# Reading a nanobody interface on a phage XkdN-like protein, one mutation at a time

The target is a phage XkdN-like protein from Lentilactobacillus, and the sequence shown may be just one domain of it.

Target sequence: MTENLNDFLLENVDNEPETEEIEFKGFKSPFVIKSLTATELKEIQKRHTRKVLNKQTRTVTVDSDADAISDDLIVSSIVVPDLNNAQLQKSWGVVANPGKLLRKMLLAGQYGELAEKVQTLSGFDAEDLTSLVDEAKK

Starting nanobody, numbered sequentially along the chain: QVQLVESGGGLVQPRGSLRLSCAASGFTVFFQVMSWYRQAPGKEREMVSTIEPFFGETNYSDSVKGRFTISRDNAKNTVYLHMNSLKPEDTAVYYCNAEGNPSVPWGQGTQVTVSS

This is the structural model for those sequences.
């Protein structure tokens, strides 16, 4: 019996996302963000990235919408406030568009800080997959 | 200011190696499809490699597959191209690019010359 297998069973792992509170000038309550799982990030990437084959050069190019990726990432991480709330959206003059709502609510620097914190909370740093690939090739 | 600055090029012998760097400012490479392109004199600019957002999935042109490796350092906001087993036909100016993002201009590029 492997001594460590039980440590990885779902019932023995803290499966809750990490959260962080962020106070922004102009708001009485903090924003709350959560970490995203690998599955959630993959789905965001898939929604906004398209691979196109150039048959003449036999190369695959990747077409993406960087602003849509950023909005989707940040919106998916926000627990508070509920950016899908119709009353909140209406008060900012937005219809069914949480990304536009967020960009209206935040100063440009606040948006940038939020994006950085979401990246860090979800565990991305200089030790990404690219570093692992480099080690494997040695 | 939004820019890309390539560096690390130079003169190298065949079968040699180089590491190119692409320092980005004014935007975050983590959210971008980042690419390396190259342009030899009298030829069109061609894609060499791409790295996708988040997990860093990579793609390579057939001409460099197995010899070149694209990588990303999110903390330094920098993309690299590790070039091994260099051939004279790899001689070109190398450019990095934020794919599908018209707000990011091309940089000056960095010259790679592989002696014949």
């Amino acid at each position: 019996m492997t001594e460590n297998l039980n440590d990885f069973l779902l019932e023995n792992v803290d499966n809750e996302p990490e959260t962080e509170e962020i106070e922004f000038k102009g708001f009485k309550s903090p924003f709350v963000i959560k970490s995203l799982t690998a599955t959630e990030l993959k789905e965001i990437q898939k929604r906004h990235t398209r691979k196109v084959l150039n048959k003449q050069t036999r190369t695959v190019t990747v077409d993406s919408d960087a602003d849509a990726i950023s909005d989707d990432l940040i919106v998916s991480s926000i627990v508070v406030p509920d950016l899908n709330n119709a009353q909140l959206q209406k008060s900012w003059g937005v219809v069914a568009n949480p990304g536009k709502l967020l960009r209206k609510m935040l100063l440009a620097g606040q948006y940038g800080e939020l994006a950085e914190k979401v990246q860090t909370l979800s565990g991305f740093d200089a030790e990404d997959l690219t570093s692992l690939v480099d080690e494997a090739k040695k | 200011q939004v820019q890309l600055v390539e560096s690390g090029g130079g003169l190298v012998q065949p079968r040699g190696s180089l590491r190119l760097s692409c320092a980005a400012s004014g935007f975050t490479v983590f959210f971008q499809v980042m690419s390396w392109y190259r342009q030899a004199p009298g030829k069109e600019r061609e894609m060499v490699s791409t790295i996708e957002p988040f997990f860093g999935e990579t793609n390579y042109s057939d001409s460099v597959k197995g010899r070149f490796t694209i990588s990303r350092d999110n903390a330094k906001n920098t993309v690299y191209l590790h070039m091994n087993s260099l051939k004279p036909e790899d001689t070109a100016v190398y450019y990095c690019n934020a794919e599908g993002n018209p707000s990011v201009p091309w940089g000056q590029g960095t010259q790679v010359t592989v002696s014949s």

Every structure, contact and binding outcome described here was computed by a model; none was measured in a laboratory.

## 1. p.Phe55Tyr

Phe55 sits in CDR2 of the nanobody. In the starting design, which serves as the first baseline, its ring rests against Ala38, Leu41 and Lys42 on a target helix. This mutant adds a hydroxyl group to the end of that ring and changes nothing else.

What the p.Phe55Tyr variant does to predicted binding, relative to the baseline, is reduce it. The starting design stays in place. The model finds no reliable placement for Tyr55, so there are no new contacts to read. One plausible reason is that the hydroxyl brings polarity to a largely greasy contact.

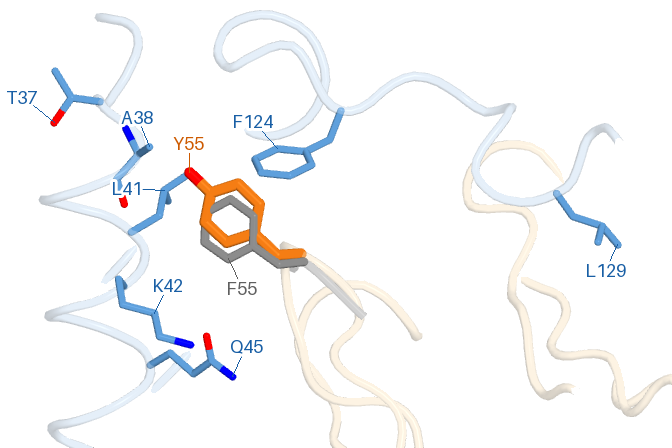
Close-up of p.Phe55Tyr, with the old side chain in gray, the new one in orange and target residues including Ala38, Leu41 and Lys42 in blue. Dashes in these pictures mark polar contacts in a single prediction; the description keeps to bonds found in a majority of the models.

## 2. p.Phe54Ile

Phe54, next door in CDR2, touches a broad set of target residues: Leu41, Ile44, Gln45, Ile69 and Leu73. The mutation swaps its flat aromatic ring for a smaller, branched aliphatic side chain.

Against the target, the p.Phe54Ile variant is predicted to perform better than the baseline, and it becomes the new baseline. Ile54 touches fewer target residues: Gln45, Ile69 and Phe124. Around it, the nanobody's Phe31 and Pro53 both reach target Ile69, and the backbone of Pro53 hydrogen-bonds to target Gln45, while Glu57 loses its own hydrogen bond to Gln45. Perhaps the smaller side chain lets its neighbors sit closer to the target.

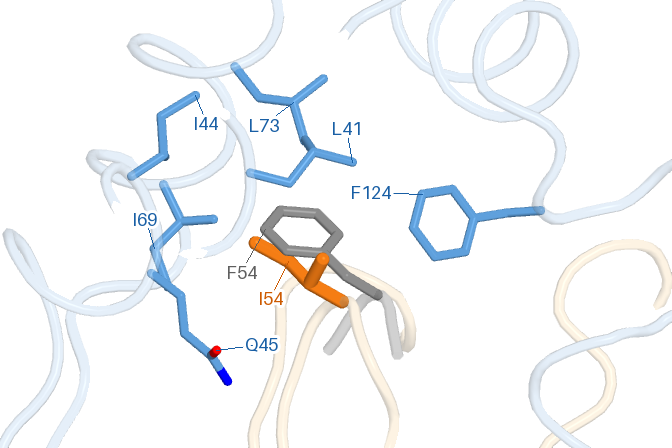
Close-up of p.Phe54Ile beside target residues Leu41, Ile44, Gln45, Ile69, Leu73 and Phe124.

## 3. p.Phe55Leu

Back at position 55, the phenylalanine now touches target Phe124 as well as Ala38, Leu41 and Lys42. Leucine keeps the side chain hydrophobic but removes the ring.

If the binder is given p.Phe55Leu, it will likely bind the target worse, according to the model. The baseline is unchanged. Leu55 still meets Leu41, Lys42 and Phe124 but no longer Ala38, the whole pose shifts, and the backbone hydrogen bond from Pro53 to target Gln45 disappears. Ile54 gains contact with target Leu41. Leucine probably fills this spot less fully than an aromatic ring does.

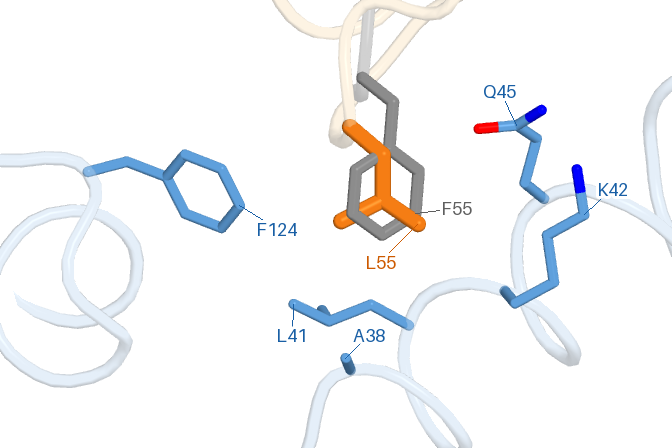
Close-up of p.Phe55Leu with target residues Ala38, Leu41, Lys42, Gln45 and Phe124.

## 4. p.Thr28Asn

Thr28 lies in CDR1, where it makes only marginal contact with Gln119 on a target helix. Asparagine replaces its short hydroxyl side chain with a slightly longer amide.

What the p.Thr28Asn variant does to binding, relative to the baseline, is improve it, in the model's prediction. The mutation is carried forward. Asn28 now forms a hydrogen bond with target Gln119, and the pose shifts somewhat. Two amide side chains are natural hydrogen-bonding partners, which is a likely reason for the gain.

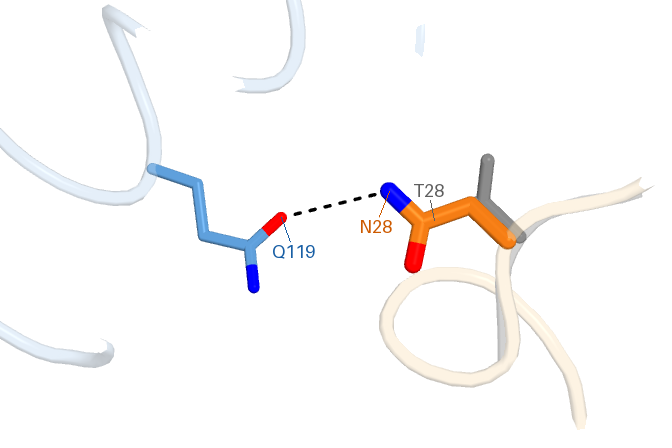
Close-up of p.Thr28Asn facing target residue Gln119.

## 5. p.Phe55Tyr

Tyrosine returns to position 55, this time in a baseline that carries Ile54 and Asn28. The phenylalanine it replaces touches target residues Ala38, Leu41, Lys42 and Phe124.

Against the target, this p.Phe55Tyr variant is predicted to perform far worse than the baseline, which stays as it was. Yet Tyr55 keeps all four contacts, and its side chain adds a hydrogen bond to the backbone of target Ala38. The pose also shifts. The listed contacts don't explain the size of the loss; a cost of burying the hydroxyl is one possibility.

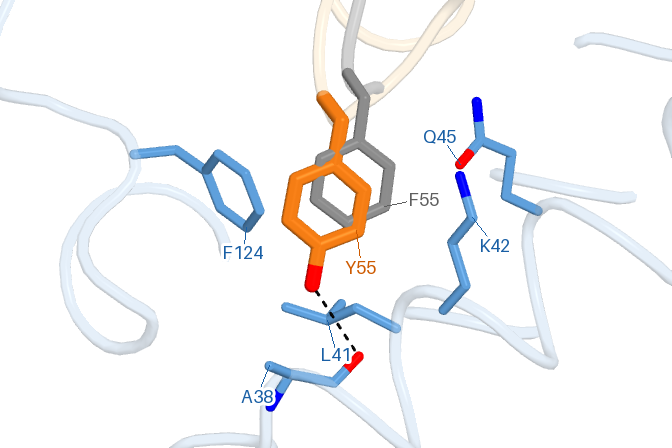
Close-up of p.Phe55Tyr in the later baseline, with target residues Ala38, Leu41, Lys42, Gln45 and Phe124.

## 6. p.Phe30Leu

Phe30, in CDR1, lies against target residues Gln119 and Phe124. Leucine is also hydrophobic, but it is smaller and has no ring.

If the binder is given p.Phe30Leu, it will likely bind the target far worse, the model predicts. The baseline stands. Leu30 has no dependable modelled position, so its contacts can't be described. The loss of an aromatic partner for target Phe124 may be part of the reason.

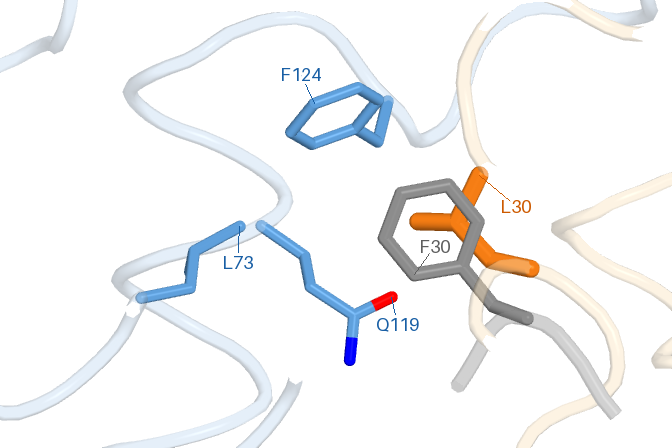
Close-up of p.Phe30Leu near target residues Leu73, Gln119 and Phe124.

## 7. p.Phe30Gln

The same phenylalanine, with the same two target neighbors, Gln119 and Phe124, is now exchanged for glutamine. This side chain is flexible and polar, and could in principle pair with the target's own glutamine.

What the p.Phe30Gln variant does to predicted binding, relative to the baseline, is reduce it greatly. Phe30 is kept. Again the model offers no trustworthy placement for the new side chain, and no bond to Gln119 can be claimed. A polar group is probably a poor substitute for a ring beside target Phe124.

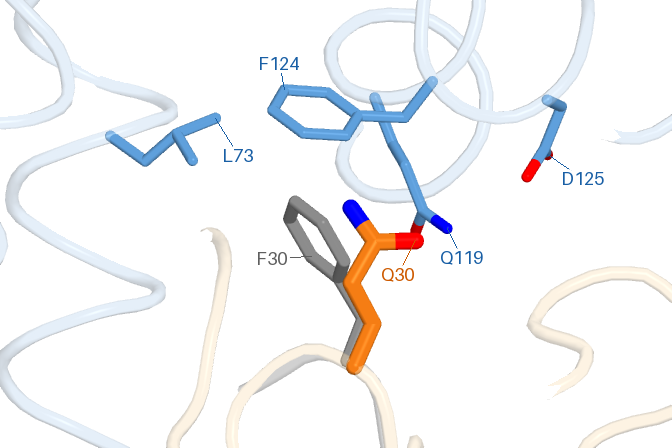
Close-up of p.Phe30Gln, laid onto the earlier design's pose, with target residues Leu73, Gln119, Phe124 and Asp125.

## 8. p.Phe30Trp

Tryptophan keeps position 30 aromatic but makes it considerably larger. The phenylalanine it replaces still touches target residues Gln119 and Phe124.

Against the target, the p.Phe30Trp variant is predicted to perform worse than the baseline, so phenylalanine remains. Trp30 holds both old contacts and adds target Leu73, while Ile54 gains target Leu41. However, the pose shifts and Asn28 loses its hydrogen bond to target Gln119. The likely problem is size: the bigger ring system seems to disturb its surroundings.

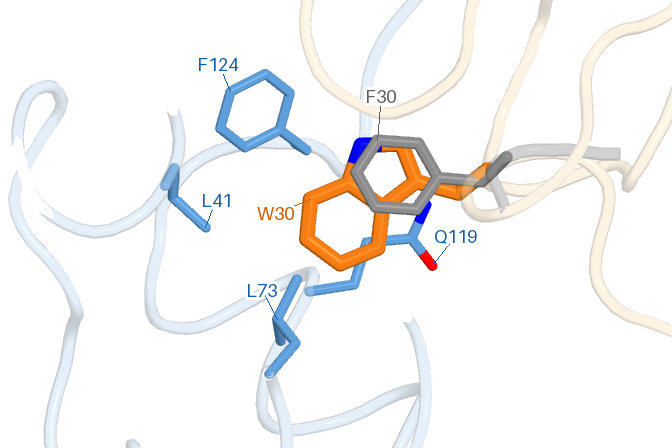
Close-up of p.Phe30Trp with target residues Leu41, Leu73, Gln119 and Phe124.

## 9. p.Phe55Gln

Position 55 now receives a polar, non-aromatic side chain. In the baseline, Phe55 covers target residues Ala38, Leu41, Lys42 and Phe124.

If the binder is given p.Phe55Gln, it will likely bind the target far worse, by the model's estimate. The baseline doesn't change. The side chain of Gln55 hydrogen-bonds to the backbone of target Ala38 and still touches Leu41 and Lys42, but contact with Phe124 is gone. Phe30 and Ile54 both gain contact with target Leu73, and Ile54 also reaches Leu41. Even so, the new hydrogen bond probably doesn't make up for the lost hydrophobic ring.

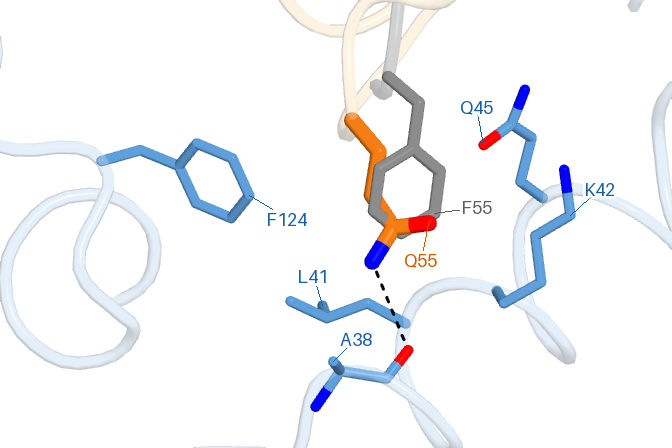
Close-up of p.Phe55Gln with target residues Ala38, Leu41, Lys42, Gln45 and Phe124.

## 10. p.Glu52Leu

Glu52, in CDR2, is charged. It forms a salt bridge with target Lys51, hydrogen-bonds to target Gln45 and touches Val62 on a target strand. Leucine can do neither of the polar jobs.

What the p.Glu52Leu variant does to binding, relative to the baseline, is improve it, as predicted. Leu52 joins the baseline. It keeps only the contact with target Val62. Nearby, Val33 of CDR1 gains contact with target Asp63 and a backbone hydrogen bond to target Ser64, and Ile54 reaches target Leu41. A hydrophobic side chain suits Val62 better than a charged one, which may outweigh the lost polar bonds.

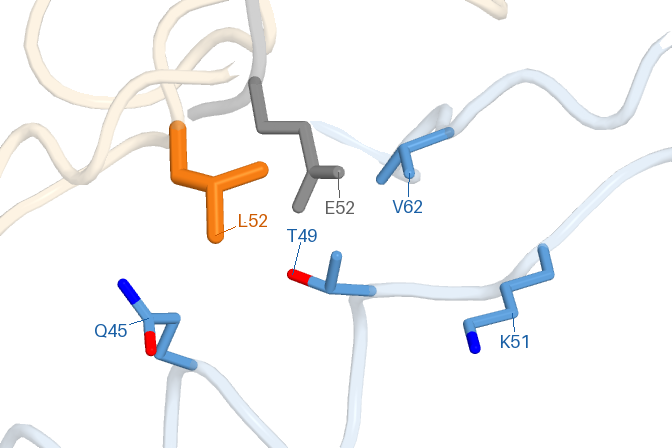
Close-up of p.Glu52Leu with target residues Gln45, Thr49, Lys51 and Val62.

## 11. p.Leu52Tyr

The new leucine, resting on target Val62, is replaced by tyrosine, which is larger, aromatic and carries a hydroxyl.

Against the target, the p.Leu52Tyr variant is predicted to perform far worse than the baseline, and Leu52 stays. Tyr52 still touches target Val62, but the pose shifts. Val33 loses both its contact with target Asp63 and its backbone hydrogen bond to Ser64, and framework residue Asn74 loses target Asp125. Only a Gln32 contact with target Ala66 is gained. The added bulk probably pushes neighboring parts of the nanobody out of place.

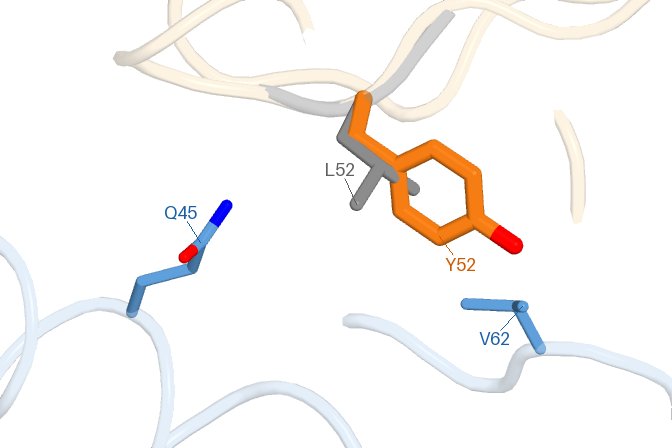
Close-up of p.Leu52Tyr, with the old binder laid onto the new pose, near target residues Gln45 and Val62.

## 12. p.Leu52Ala

Here the leucine that meets target Val62 is cut back to alanine, which is still nonpolar but much smaller.

If the binder is given p.Leu52Ala, it will likely bind the target far worse, the model suggests. The baseline holds. Ala52 no longer reaches Val62 and has only a marginal contact with target Gln45. The pose shifts, and the same Val33 and Asn74 contacts vanish as in the tyrosine mutant. The side chain is probably too short to fill the space.

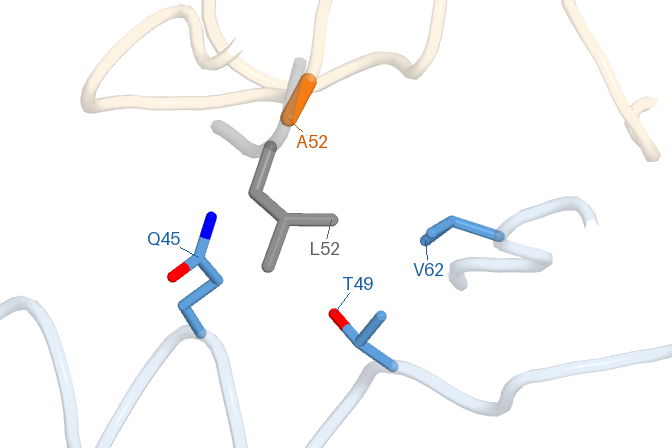
Close-up of p.Leu52Ala with target residues Gln45, Thr49 and Val62.

## 13. p.Gly100Tyr

Gly100 is in CDR3 and comes only marginally near target residues Asp63 and Ser64. Tyrosine puts a large side chain where there was none.

What the p.Gly100Tyr variant does to predicted binding, relative to the baseline, is reduce it greatly. Glycine is retained. Tyr100 does find partners, touching target residues Thr61, Val62 and Asp63. In exchange, Val33 loses Asp63 and its backbone hydrogen bond to Ser64, and Ile54 loses target Leu41. The bulky ring likely crowds out contacts that were already there.

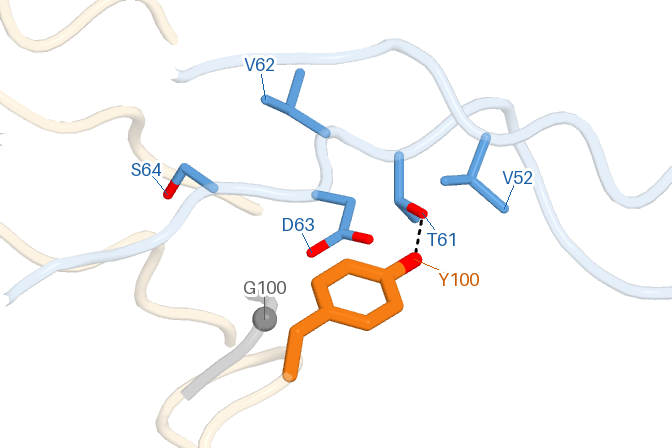
Close-up of p.Gly100Tyr with target residues Val52, Thr61, Val62, Asp63 and Ser64.

## 14. p.Pro53Leu

Pro53, in CDR2, touches target Ile69, and its backbone hydrogen-bonds to target Gln45. Leucine is similarly hydrophobic but lacks proline's rigid ring.

Against the target, the p.Pro53Leu variant is predicted to perform far worse than the baseline, which carries on unchanged. No credible position emerges for Leu53, so its contacts are unknown. Proline's stiffness may help hold this loop in shape.

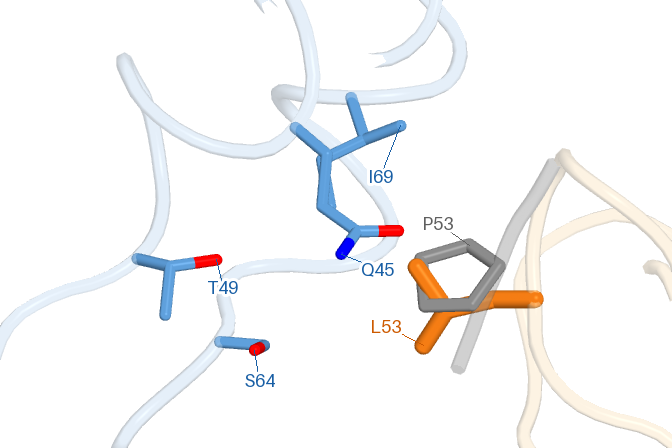
Close-up of p.Pro53Leu near target residues Gln45, Thr49, Ser64 and Ile69.

## 15. p.Phe55Leu

Leucine gets another try at position 55, now with Leu52 in the baseline. Phe55 still touches target residues Ala38, Leu41, Lys42 and Phe124.

If the binder is given p.Phe55Leu here, it will likely bind the target worse, again by prediction. Phe55 remains. Leu55 retains only Leu41 and Lys42, and the backbone hydrogen bonds from Val33 to target Ser64 and from Pro53 to target Gln45 are lost. New contacts appear elsewhere: Leu52 with Gln45, Ile54 with Ile44 and Asn77 with Glu127. As before, leucine probably covers less of the target than the ring does.

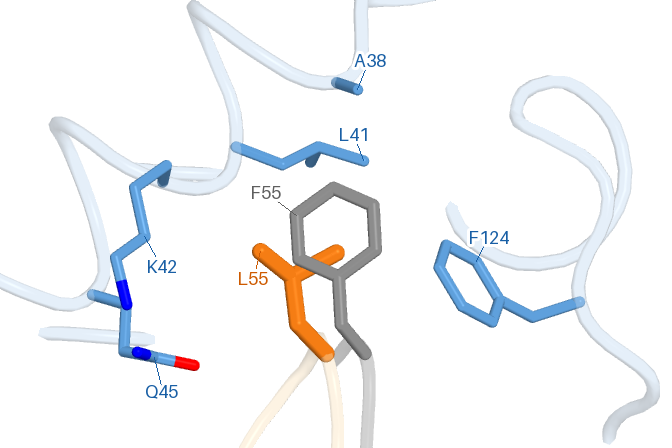
Close-up of p.Phe55Leu in the later baseline, with target residues Ala38, Leu41, Lys42, Gln45 and Phe124.

## 16. p.Pro53Phe

Pro53, with its Ile69 contact and backbone hydrogen bond to target Gln45, is now exchanged for a large, flat aromatic residue.

What the p.Pro53Phe variant does to binding, relative to the baseline, is reduce it greatly, in the model's view. Proline stays. The placement of Phe53 is too uncertain to interpret. As with leucine, the loss of proline's rigidity is a possible reason, and the extra bulk may add to it.

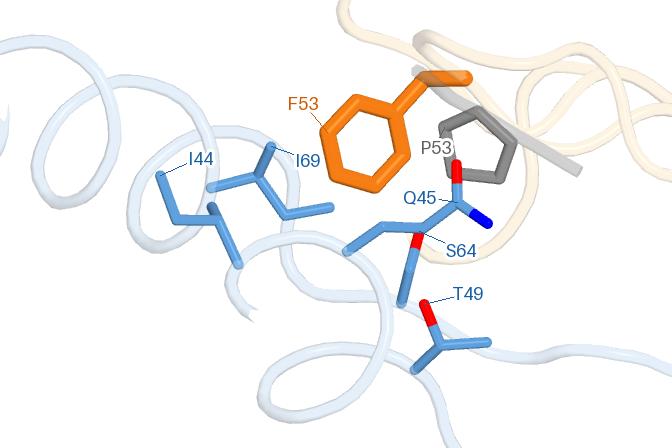
Close-up of p.Pro53Phe near target residues Ile44, Gln45, Thr49, Ser64 and Ile69.

## 17. p.Phe30Trp

Tryptophan comes back to position 30, where Phe30 touches target residues Gln119 and Phe124. The baseline now includes Leu52.

Against the target, this p.Phe30Trp variant is predicted to perform far worse than the baseline, so Phe30 is kept. Trp30 again adds target Leu73 to the two old contacts, and Gln32 gains Ala66. But Ile54 loses target Ile69, Asn74 loses target Asp125, and the nanobody's Asp73 ends up close to target Glu127, where two negative charges should repel. The larger side chain probably comes at its neighbors' expense.

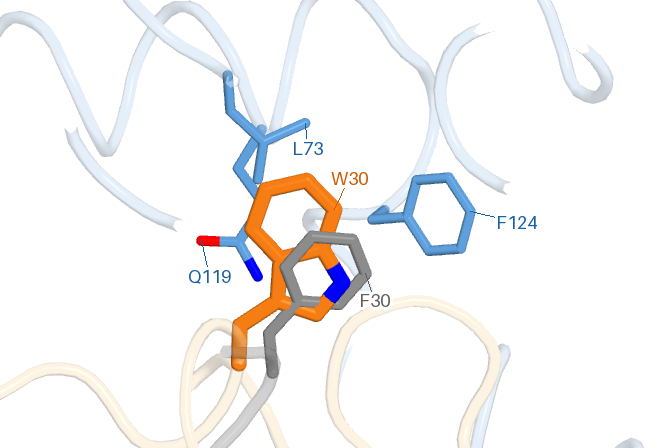
Close-up of p.Phe30Trp in the later baseline, with target residues Leu73, Gln119 and Phe124.

## 18. p.Leu52Phe

Phenylalanine takes the place of Leu52 on target Val62. It is hydrophobic, like leucine, but carries a larger, flat ring.

If the binder is given p.Leu52Phe, it will likely bind the target far worse, according to the prediction. Leu52 stays. Phe52 still touches Val62, but Asn28 loses its hydrogen bond to target Gln119, and Val33 loses target Asp63 and its backbone hydrogen bond to Ser64. With no hydroxyl involved, ring size or shape is the likelier problem.

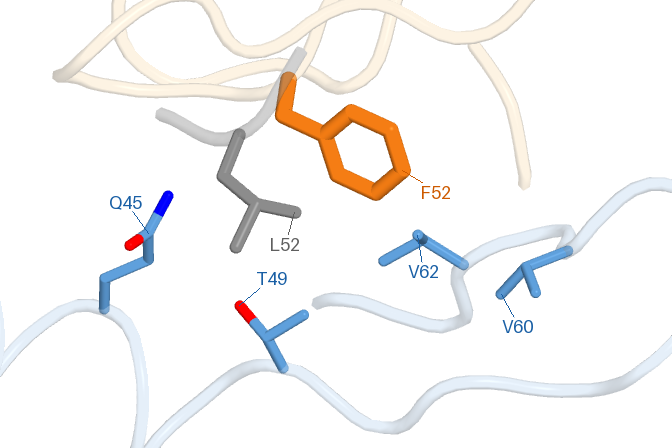
Close-up of p.Leu52Phe with target residues Gln45, Thr49, Val60 and Val62.

## The best design

The overall best is the p.Thr28Asn/p.Glu52Leu/p.Phe54Ile mutant, predicted to bind far better than the starting nanobody.

Final nanobody: QVQLVESGGGLVQPRGSLRLSCAASGFNVFFQVMSWYRQAPGKEREMVSTILPIFGETNYSDSVKGRFTISRDNAKNTVYLHMNSLKPEDTAVYYCNAEGNPSVPWGQGTQVTVSS

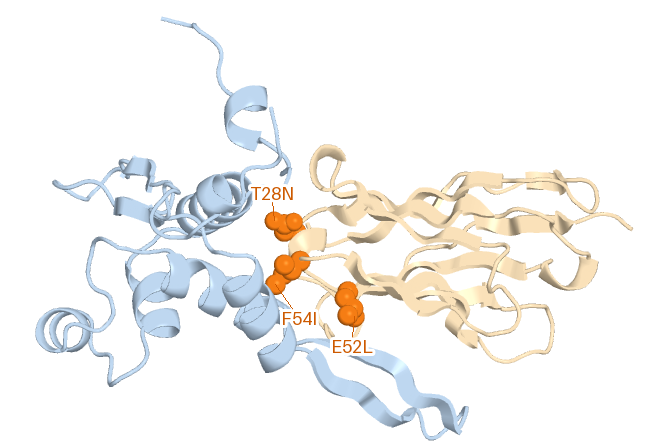
The whole final complex, with the target in pale blue, the nanobody in pale orange and the side chains that differ from the start as orange spheres.

## What this target wants from a binder

The predictions favor a mostly hydrophobic surface with a few well-placed polar contacts. Position 55 should stay phenylalanine, facing target residues Ala38, Leu41, Lys42 and Phe124; tyrosine, leucine and glutamine all fare worse, even when they gain a hydrogen bond. Position 30 also favors phenylalanine, against Gln119 and Phe124. Leucine, glutamine and tryptophan all lose there, so neither a smaller side chain nor a larger one helps.

Position 52 favors a mid-sized aliphatic side chain on Val62. Leucine beats the charged glutamate, the short alanine and both aromatic rings. At position 54, isoleucine is preferred to phenylalanine, the only alternative tried. Position 28 favors asparagine, which can hydrogen-bond to Gln119.

Pro53 and Gly100 are best left alone: both replacements tried for the proline, and the one tried for the glycine, cost a great deal. Phe31, Val33, Glu57 and Asn74 also contribute contacts in the final model, including a salt bridge from Glu57 to target Lys42, but they were never varied, so their importance is untested.

The broader lesson is to avoid judging a mutation by its own contacts alone. Several losing side chains kept or gained contacts while their neighbors lost theirs, and the leucine at position 52 is predicted to help despite giving up a salt bridge.